# Fitting a helical minibinder to a VOC domain protein

The starting design is an 82-residue minibinder that lays two helices against a VOC domain-containing protein from Desulfovibrio.

Target: MKSLTPNLMVGNVARALAFYCDTLGFTFEMGVAEEGGPIATDRTNEQDFICAMVRNGGACFMLLEERAFAHDLPAFAGRKPGASATFYLEVENVNALHEKLAGNVTEVKPLGDMWYGKREWYIADPDGYVLCLAHTLRI

Starting binder: GEEEEDEEKEARKERLRTMILFIRKMMMRLARSFQERIKDIEENVEDDEEKEEKIREAEERYKESQERYQRMEEELEKELEQ

Predicted complex (target, then binder):
Amino acid sequence: MKSLTPNLMVGNVARALAFYCDTLGFTFEMGVAEEGGPIATDRTNEQDFICAMVRNGGACFMLLEERAFAHDLPAFAGRKPGASATFYLEVENVNALHEKLAGNVTEVKPLGDMWYGKREWYIADPDGYVLCLAHTLRI
Amino acid sequence: GEEEEDEEKEARKERLRTMILFIRKMMMRLARSFQERIKDIEENVEDDEEKEEKIREAEERYKESQERYQRMEEELEKELEQ
Repeated sequence: MKSLTPNLMVGNVARALAFYCDTLGFTFEMGVAEEGGPIATDRTNEQDFICAMVRNGGACFMLLEERAFAHDLPAFAGRKPGASATFYLEVENVNALHEKLAGNVTEVKPLGDMWYGKREWYIADPDGYVLCLAHTLRI
Repeated sequence: GEEEEDEEKEARKERLRTMILFIRKMMMRLARSFQERIKDIEENVEDDEEKEEKIREAEERYKESQERYQRMEEELEKELEQ
């Protein structure tokens, strides 16, 4: 195995982009508003995207609108966005993110320190995907 | 140091590989959308002259989009080799 790039089924790509880019500080890398349309590398376009890719350092997500997702993978037809999984995201400073975002995002588990030396904060994106934002505690 | 430079170089390559993957997925979707469009025209357009015109239009749009995606993919592949 060389890499992992989750492809998230989302109800609305623009809403997901607002969360990952505007709230969490991911960079928009690519998006397409319709099948066969030009690939945008800039979010200033007023088009509604059906799919997009976002990145923050080593973390990358693809976002795909749920109808297009089910079209690609019919086994997902009728399933709602979200997963029985969490994504563990190591960040430089989870305290800064918590200070900035607390009260403005869906919290799944409060900020806390773990015996294995991590400070962890669990939040949900607009589609119910759970992210654990964490950094290593200094002894 | 040398370890930081290697990590930055590998991170850049990983980013480019993922961008190329995204484009290839769009090319696959484009091909599927085109085939579905042709099938829809063949099944739902009764007039032969109108059918032929709609097929030519769909083929032209497909070629334009395919070439655009392919040029972008090729540019990123060149960057990956650097």

Helix 1 crosses the target's strands, setting binder F22 and M26 on a largely nonpolar patch and reaching toward target H71 and D72. Helix 2 follows the target loop from G36 to I39. Every structure and binding effect here is a computed prediction, not a measurement. Mutations are always in the binder.

## 1. R15Y, L30V, E36S

R15 forms a salt bridge with target E29, L30 grazes target G36, and E36 hydrogen-bonds to target H71. Is this variant predicted to be beneficial, detrimental or neutral?

Strongly detrimental. V30 meets target E35, but Y15 only brushes the surface and S36 has no steady partner. Losing the polar links at both ends of the interface may explain it.

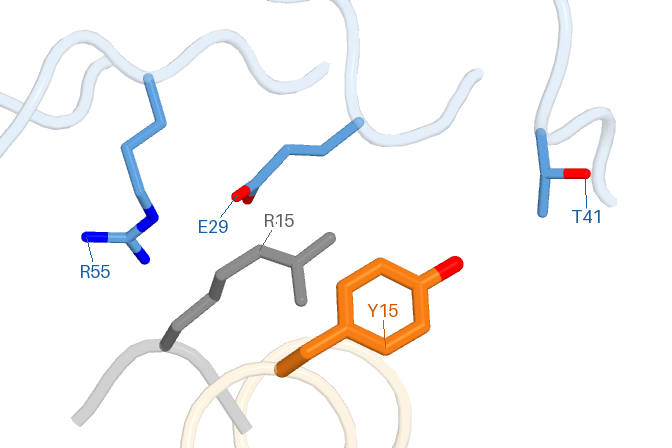
R15Y beside target E29, T41 and R55, with the old side chain gray, the new one orange and target residues blue. Throughout, dashed lines are the polar contacts of just the one model drawn; the text follows the consensus of the predictions, so the two can differ.

## 2. R29T, R32Y, R68I

R29 and R32 both pair with target D72, while R68 hydrogen-bonds to the backbone of target G36. What is the predicted effect on binding?

Negative, and heavily so. The binder can no longer be placed reliably. Removing both positive partners of the target's aspartate is a plausible cause.

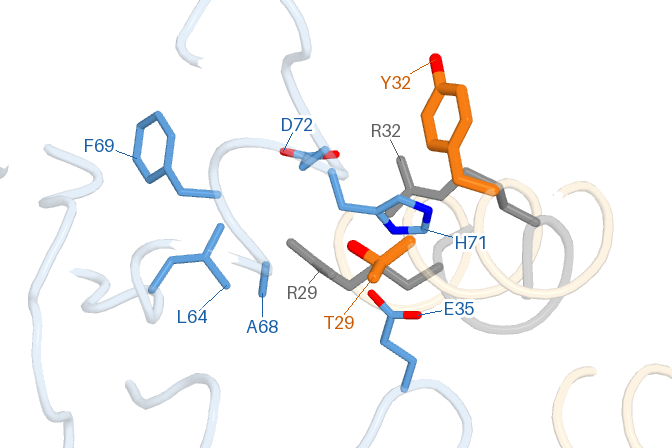
R29T and R32Y near target E35, L64, H71 and D72.

## 3. R15E, F22M, R68Y

R15 pairs with target E29, F22 covers the patch around target M30 and M53, and R68 rests on target P38. Does changing them affect predicted binding?

It seems to: predicted binding weakens. Y68 hydrogen-bonds to the backbone of target I39, and M22 keeps much of the ring's packing but loses target V32. E15 puts a negative charge beside target E29, so repulsion may contribute.

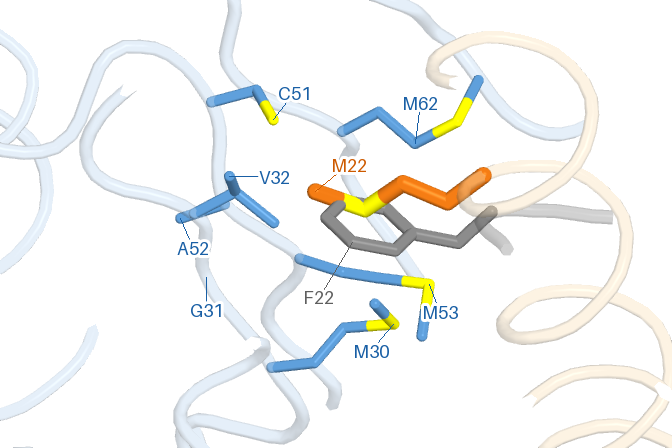
F22M against target M30, V32, C51 and M53.

## 4. L21F, R29E, R68F

L21 leans on target M62, R29 pairs with target D72, and R68 holds the loop at target G36. Is this variant expected to bind less well than the running best?

Yes, much weaker binding is predicted, and no dependable arrangement emerges. A glutamate facing target D72 is a likely culprit, though either phenylalanine could share the blame.

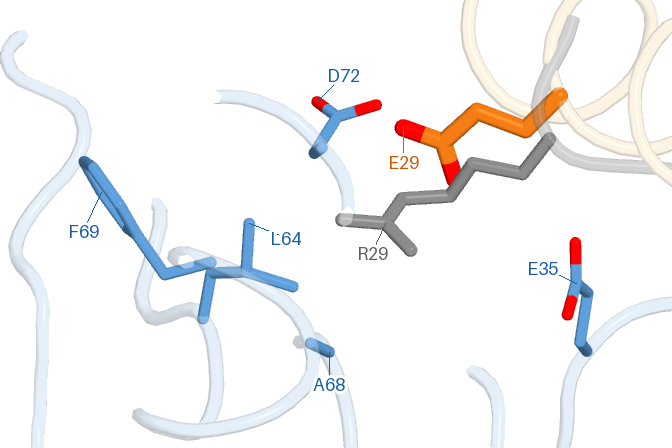
R29E near target E35, L64 and D72.

## 5. M19Q, S33W, R68N

M19 lies on target M30 and M53, S33 hydrogen-bonds to target E35, and R68 touches target G36 and P38. Do the predictions make this variant helpful, harmful or neutral?

Helpful, and it becomes the running best. Q19 keeps its packing and adds a hydrogen bond to target E29. W33 covers target E35 and G36, and N68 hydrogen-bonds to the backbone of target I39. Glycine leaves the loop's backbone exposed, which may suit a flat ring, but no mutation can take sole credit.

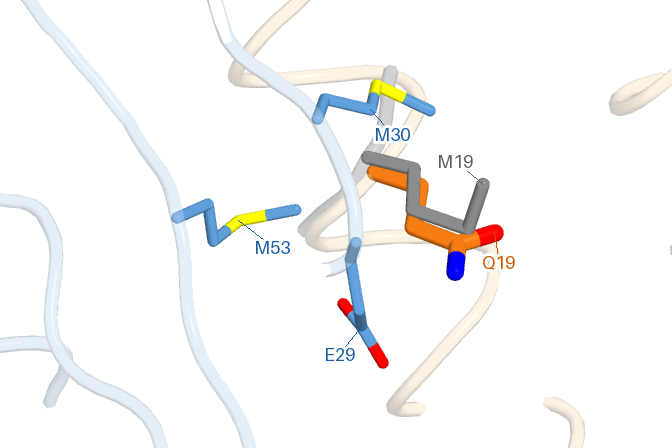
M19Q beside target E29, M30 and M53.

## 6. L21P, E36K, Y69F

L21 contacts target M62, E36 bonds to target H71, and Y69 lies on target P38 and I39 while hydrogen-bonding to the backbone of target G37. What is the modelled effect on binding?

Negative. F69 keeps the packing without the hydrogen bond, while P21 and K36 lose steady contact. Proline lacks the backbone NH that a helix relies on, so it may also distort helix 1.

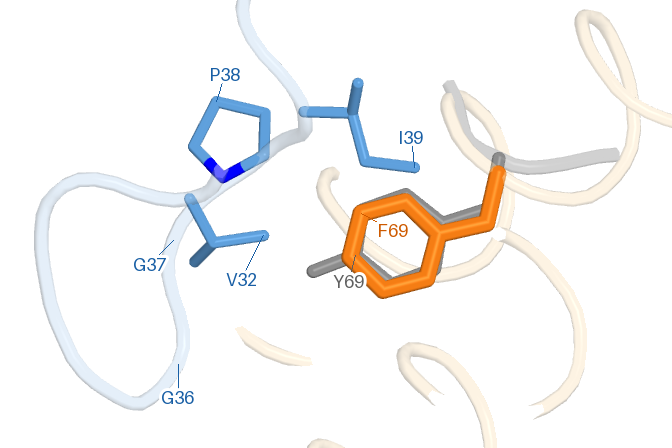
Y69F beside target G37, P38 and I39.

## 7. T18D, L21M, M72L, E74K

T18 grazes the region around target R55, L21 contacts target M62, and M72 sits on target I39. E74 has no steady partner. Does predicted binding change?

It seems to: modelled binding improves, and this is the new running best. D18 forms a salt bridge with target R55, M21 adds contact with target T5, and L72 adds target T41. K74 stays clear. Charge pairing and broader packing probably both help.

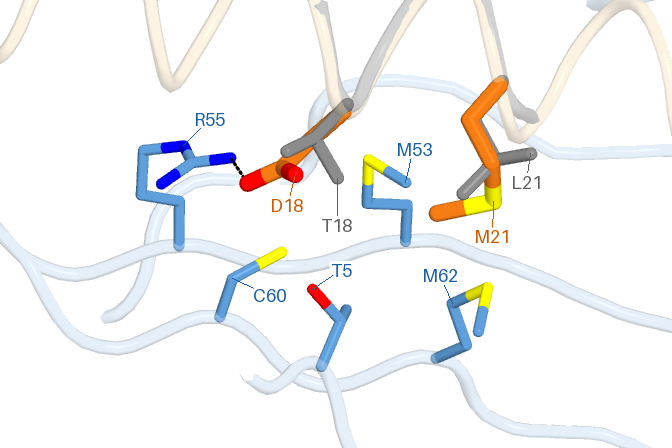
T18D and L21M near target T5, R55 and M62.

## 8. L30A, E49G, K54M

L30 rests on target G36, while E49 and K54 make no lasting target contact. Should we expect this variant to bind less well than the running best?

No, comparable binding is expected, and the running best stays. A30 only skims target G36, and G49 and M54 remain out of contact. The leucine's packing appears dispensable here.

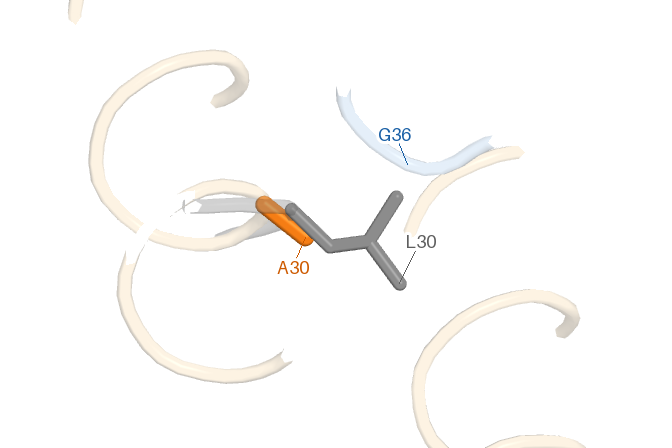
L30A beside target G36.

## 9. E10A, E14Q, Y69H

E10 has no steady partner, E14 hydrogen-bonds to target S3, and Y69 bonds to target G37 while covering target P38 and I39. Is the predicted result beneficial, detrimental or neutral?

Beneficial, so all three mutations carry forward. A10 makes no steady contact, Q14 brushes target K2 and S3, and H69 keeps the ring's packing. Binder S65 now rests on target G37. With hydrogen bonds lost, the contacts don't readily explain the gain.

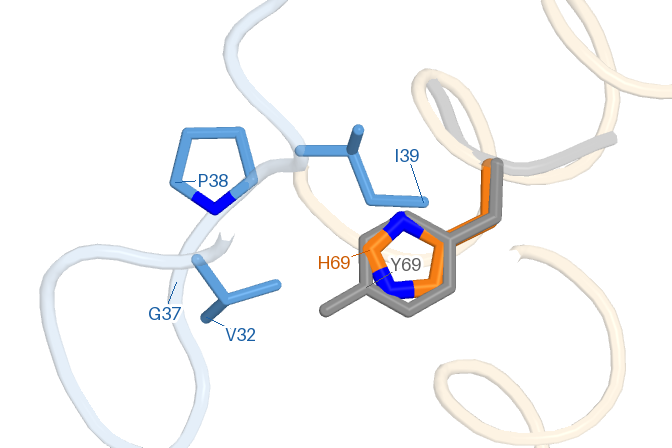
Y69H beside target G37, P38 and I39.

## 10. M26E, R32Q, W33M, E36D

M26 nestles among target V32, I39 and C51, and W33 covers target E35 and G36. R32 and E36 hold target H71, with R32 also pairing with target D72. Which way does predicted binding move?

Down, sharply. Of these target partners, E26 keeps only V32 and M33 only E35, while Q32 and D36 hardly reach H71. Placing a charge in a nonpolar patch while giving up a salt bridge is probably costly.

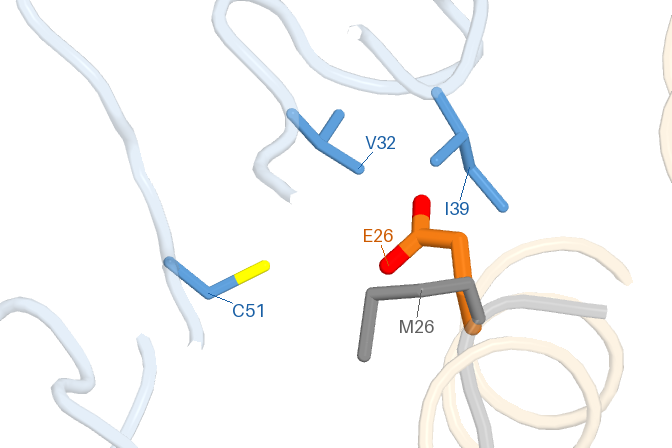
M26E among target V32, I39 and C51.

## 11. R32D, R61H, S65T, L72V

R32 pairs with target D72 and R61 with target E34. S65 bonds to the backbone of target G36, and L72 rests on target I39 and T41. Do these mutations affect modelled binding?

They seem to: it is predicted to weaken. T65 preserves the serine's contacts, but D32 disengages, H61 keeps just a backbone bond to target G36, and V72 scarcely reaches target I39. The lost salt bridges and thinner packing are likely reasons.

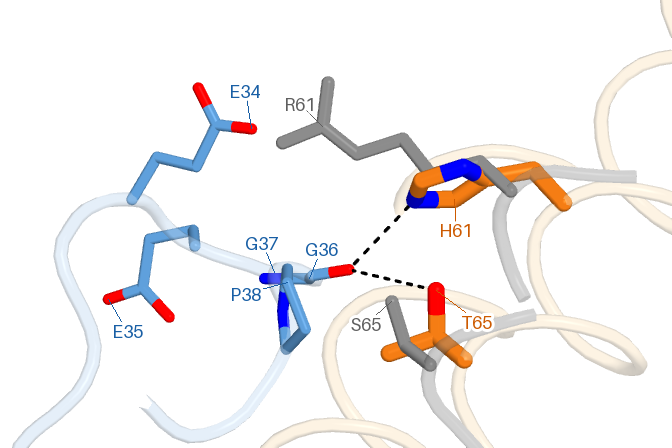
R61H and S65T along the target loop from E34 to P38.

## 12. R15V, L30A, N68H, L76T

R15 leans on target R55, L30 on target G36, and N68 bonds to the backbone of target I39. L76 grazes target M30. Is this variant predicted to bind less well than the running best?

Yes, weaker binding is predicted. V15 and H68 preserve the old contacts, while A30 and T76 pull back. Since L30A was tolerated earlier, the cost may lie elsewhere: binder Q19 and R32 lose their hydrogen bonds to target E29 and H71, respectively.

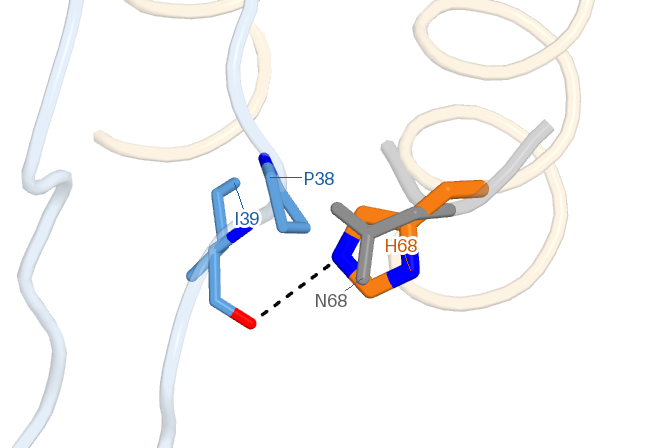
N68H beside target P38 and I39.

## 13. Q14N, M26F, N68Y

Q14 brushes target K2 and S3, M26 fits among target V32, I39 and C51, and N68 holds target P38 and I39. Is this predicted to help, hurt or do neither?

It is predicted to hurt considerably. N14 stays peripheral, F26 trades target C51 for target G37, and Y68 loses steady contact. A rigid ring may fit the hollow less well than flexible methionine. Tyrosine at 68 did reach the loop in variant 3, so its fit seems to depend on its neighbours.

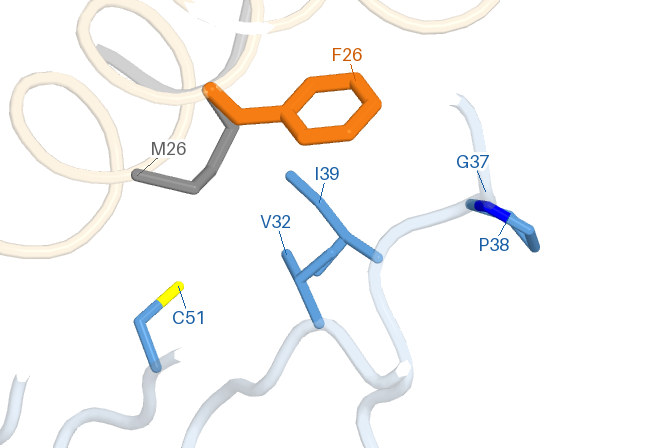
M26F among target V32, G37, I39 and C51.

## 14. R29K, L30V, L72I

R29 bridges target E35 and D72, L30 touches target G36, and L72 spans target I39 and T41. What is the computed effect on binding?

Negative. V30 keeps its contact, but I72 loses target T41 and K29 pairs only with target D72, although binder R32 picks up target E35. Arginine's broad charged tip may serve two acids better than lysine can.

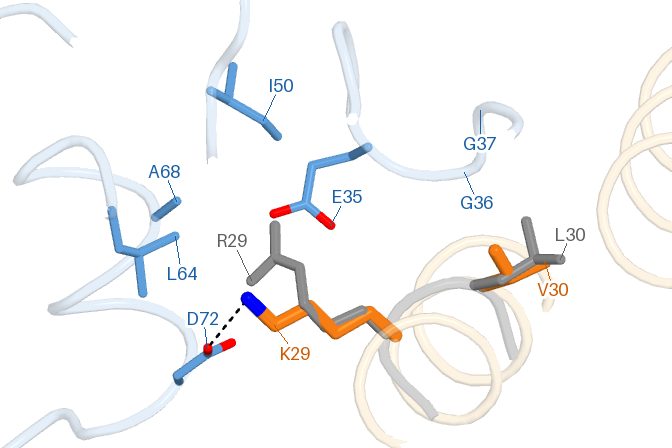
R29K and L30V near target E35, G36 and D72.

## 15. Q14V, R61Y, N68K

Q14 skims target K2 and S3, and N68 bonds to the backbone of target I39. R61 pairs with target E34 and bonds to the backbone of target E35 and G36. Does predicted binding shift?

It seems to: computed binding weakens. V14 grazes target R55, Y61 keeps the backbone bonds without the salt bridge, and K68 has no steady partner. Helix 2 probably holds the loop less firmly.

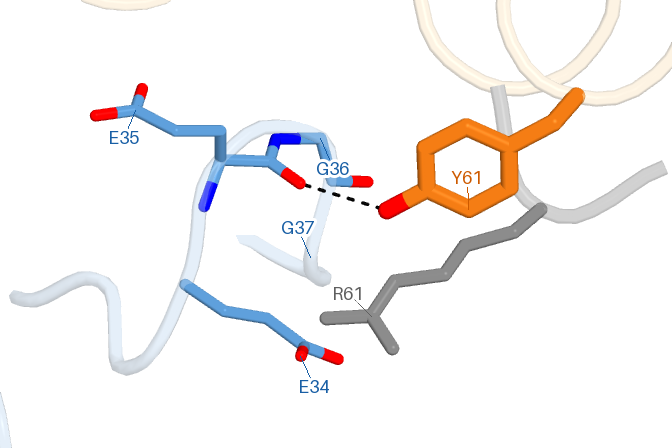
R61Y beside target E34, E35 and G36.

## 16. F22N, L72D, L76A

F22 sits among target M30, C51, M53 and M62, L72 covers target I39 and T41, and L76 grazes target M30. Would this variant be expected to bind less well than the running best?

Yes, far weaker binding is predicted, with no reliable placement of the binder. Small polar side chains at 22 and 72 presumably leave the nonpolar surface poorly covered.

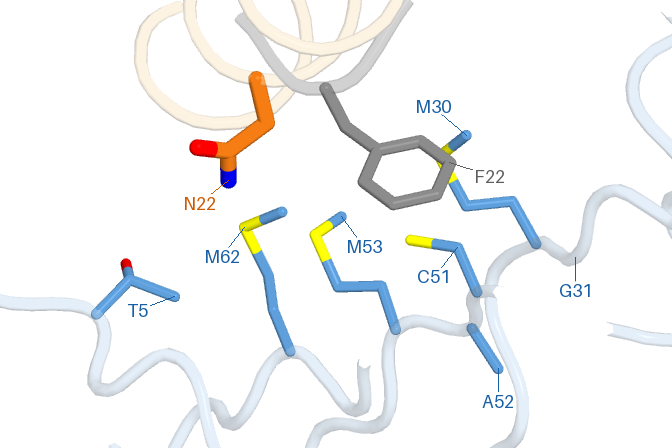
F22N against target M30, C51, M53 and M62.

## What this target wants

The best design overall is variant 9, which also carries the mutations of variants 5 and 7. It is predicted to bind far better than the start, with a confidently modelled interface.

Final binder: GEEEEDEEKAARKQRLRDQIMFIRKMMMRLARWFQERIKDIEENVEDDEEKEEKIREAEERYKESQENHQRLEKELEKELEQ

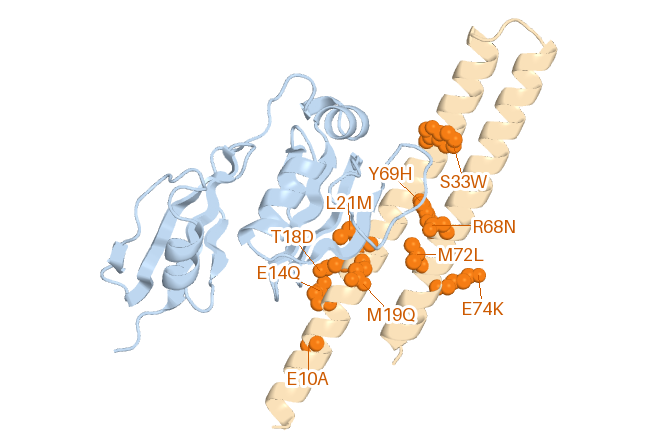
The final complex, with the target pale blue, the binder pale orange and side chains that differ from the start as orange spheres.

Because mutations came in groups, preferences at single positions are inferences. The predictions favor a nonpolar centre: binder F22 on the target's strands, flexible methionines at 21 and 26, and L72 on target I39 and T41.

Around that centre, they favor complementary charges. Binder D18 meets target R55, while binder R29, R32 and R61 serve the target's acidic E34, E35 and D72. Binder Q19 and E36 add hydrogen bonds to target E29 and H71, respectively.

Along the target's glycine-containing loop, the favored design packs with binder W33 and H69 and bonds to the backbone with binder S65 and N68. Alanine can be tolerated at binder position 30.

The predictions argue against polar replacements at binder positions 22, 26 and 72, a ring at 26, proline within helix 1, and giving up the arginines that face the target's acids.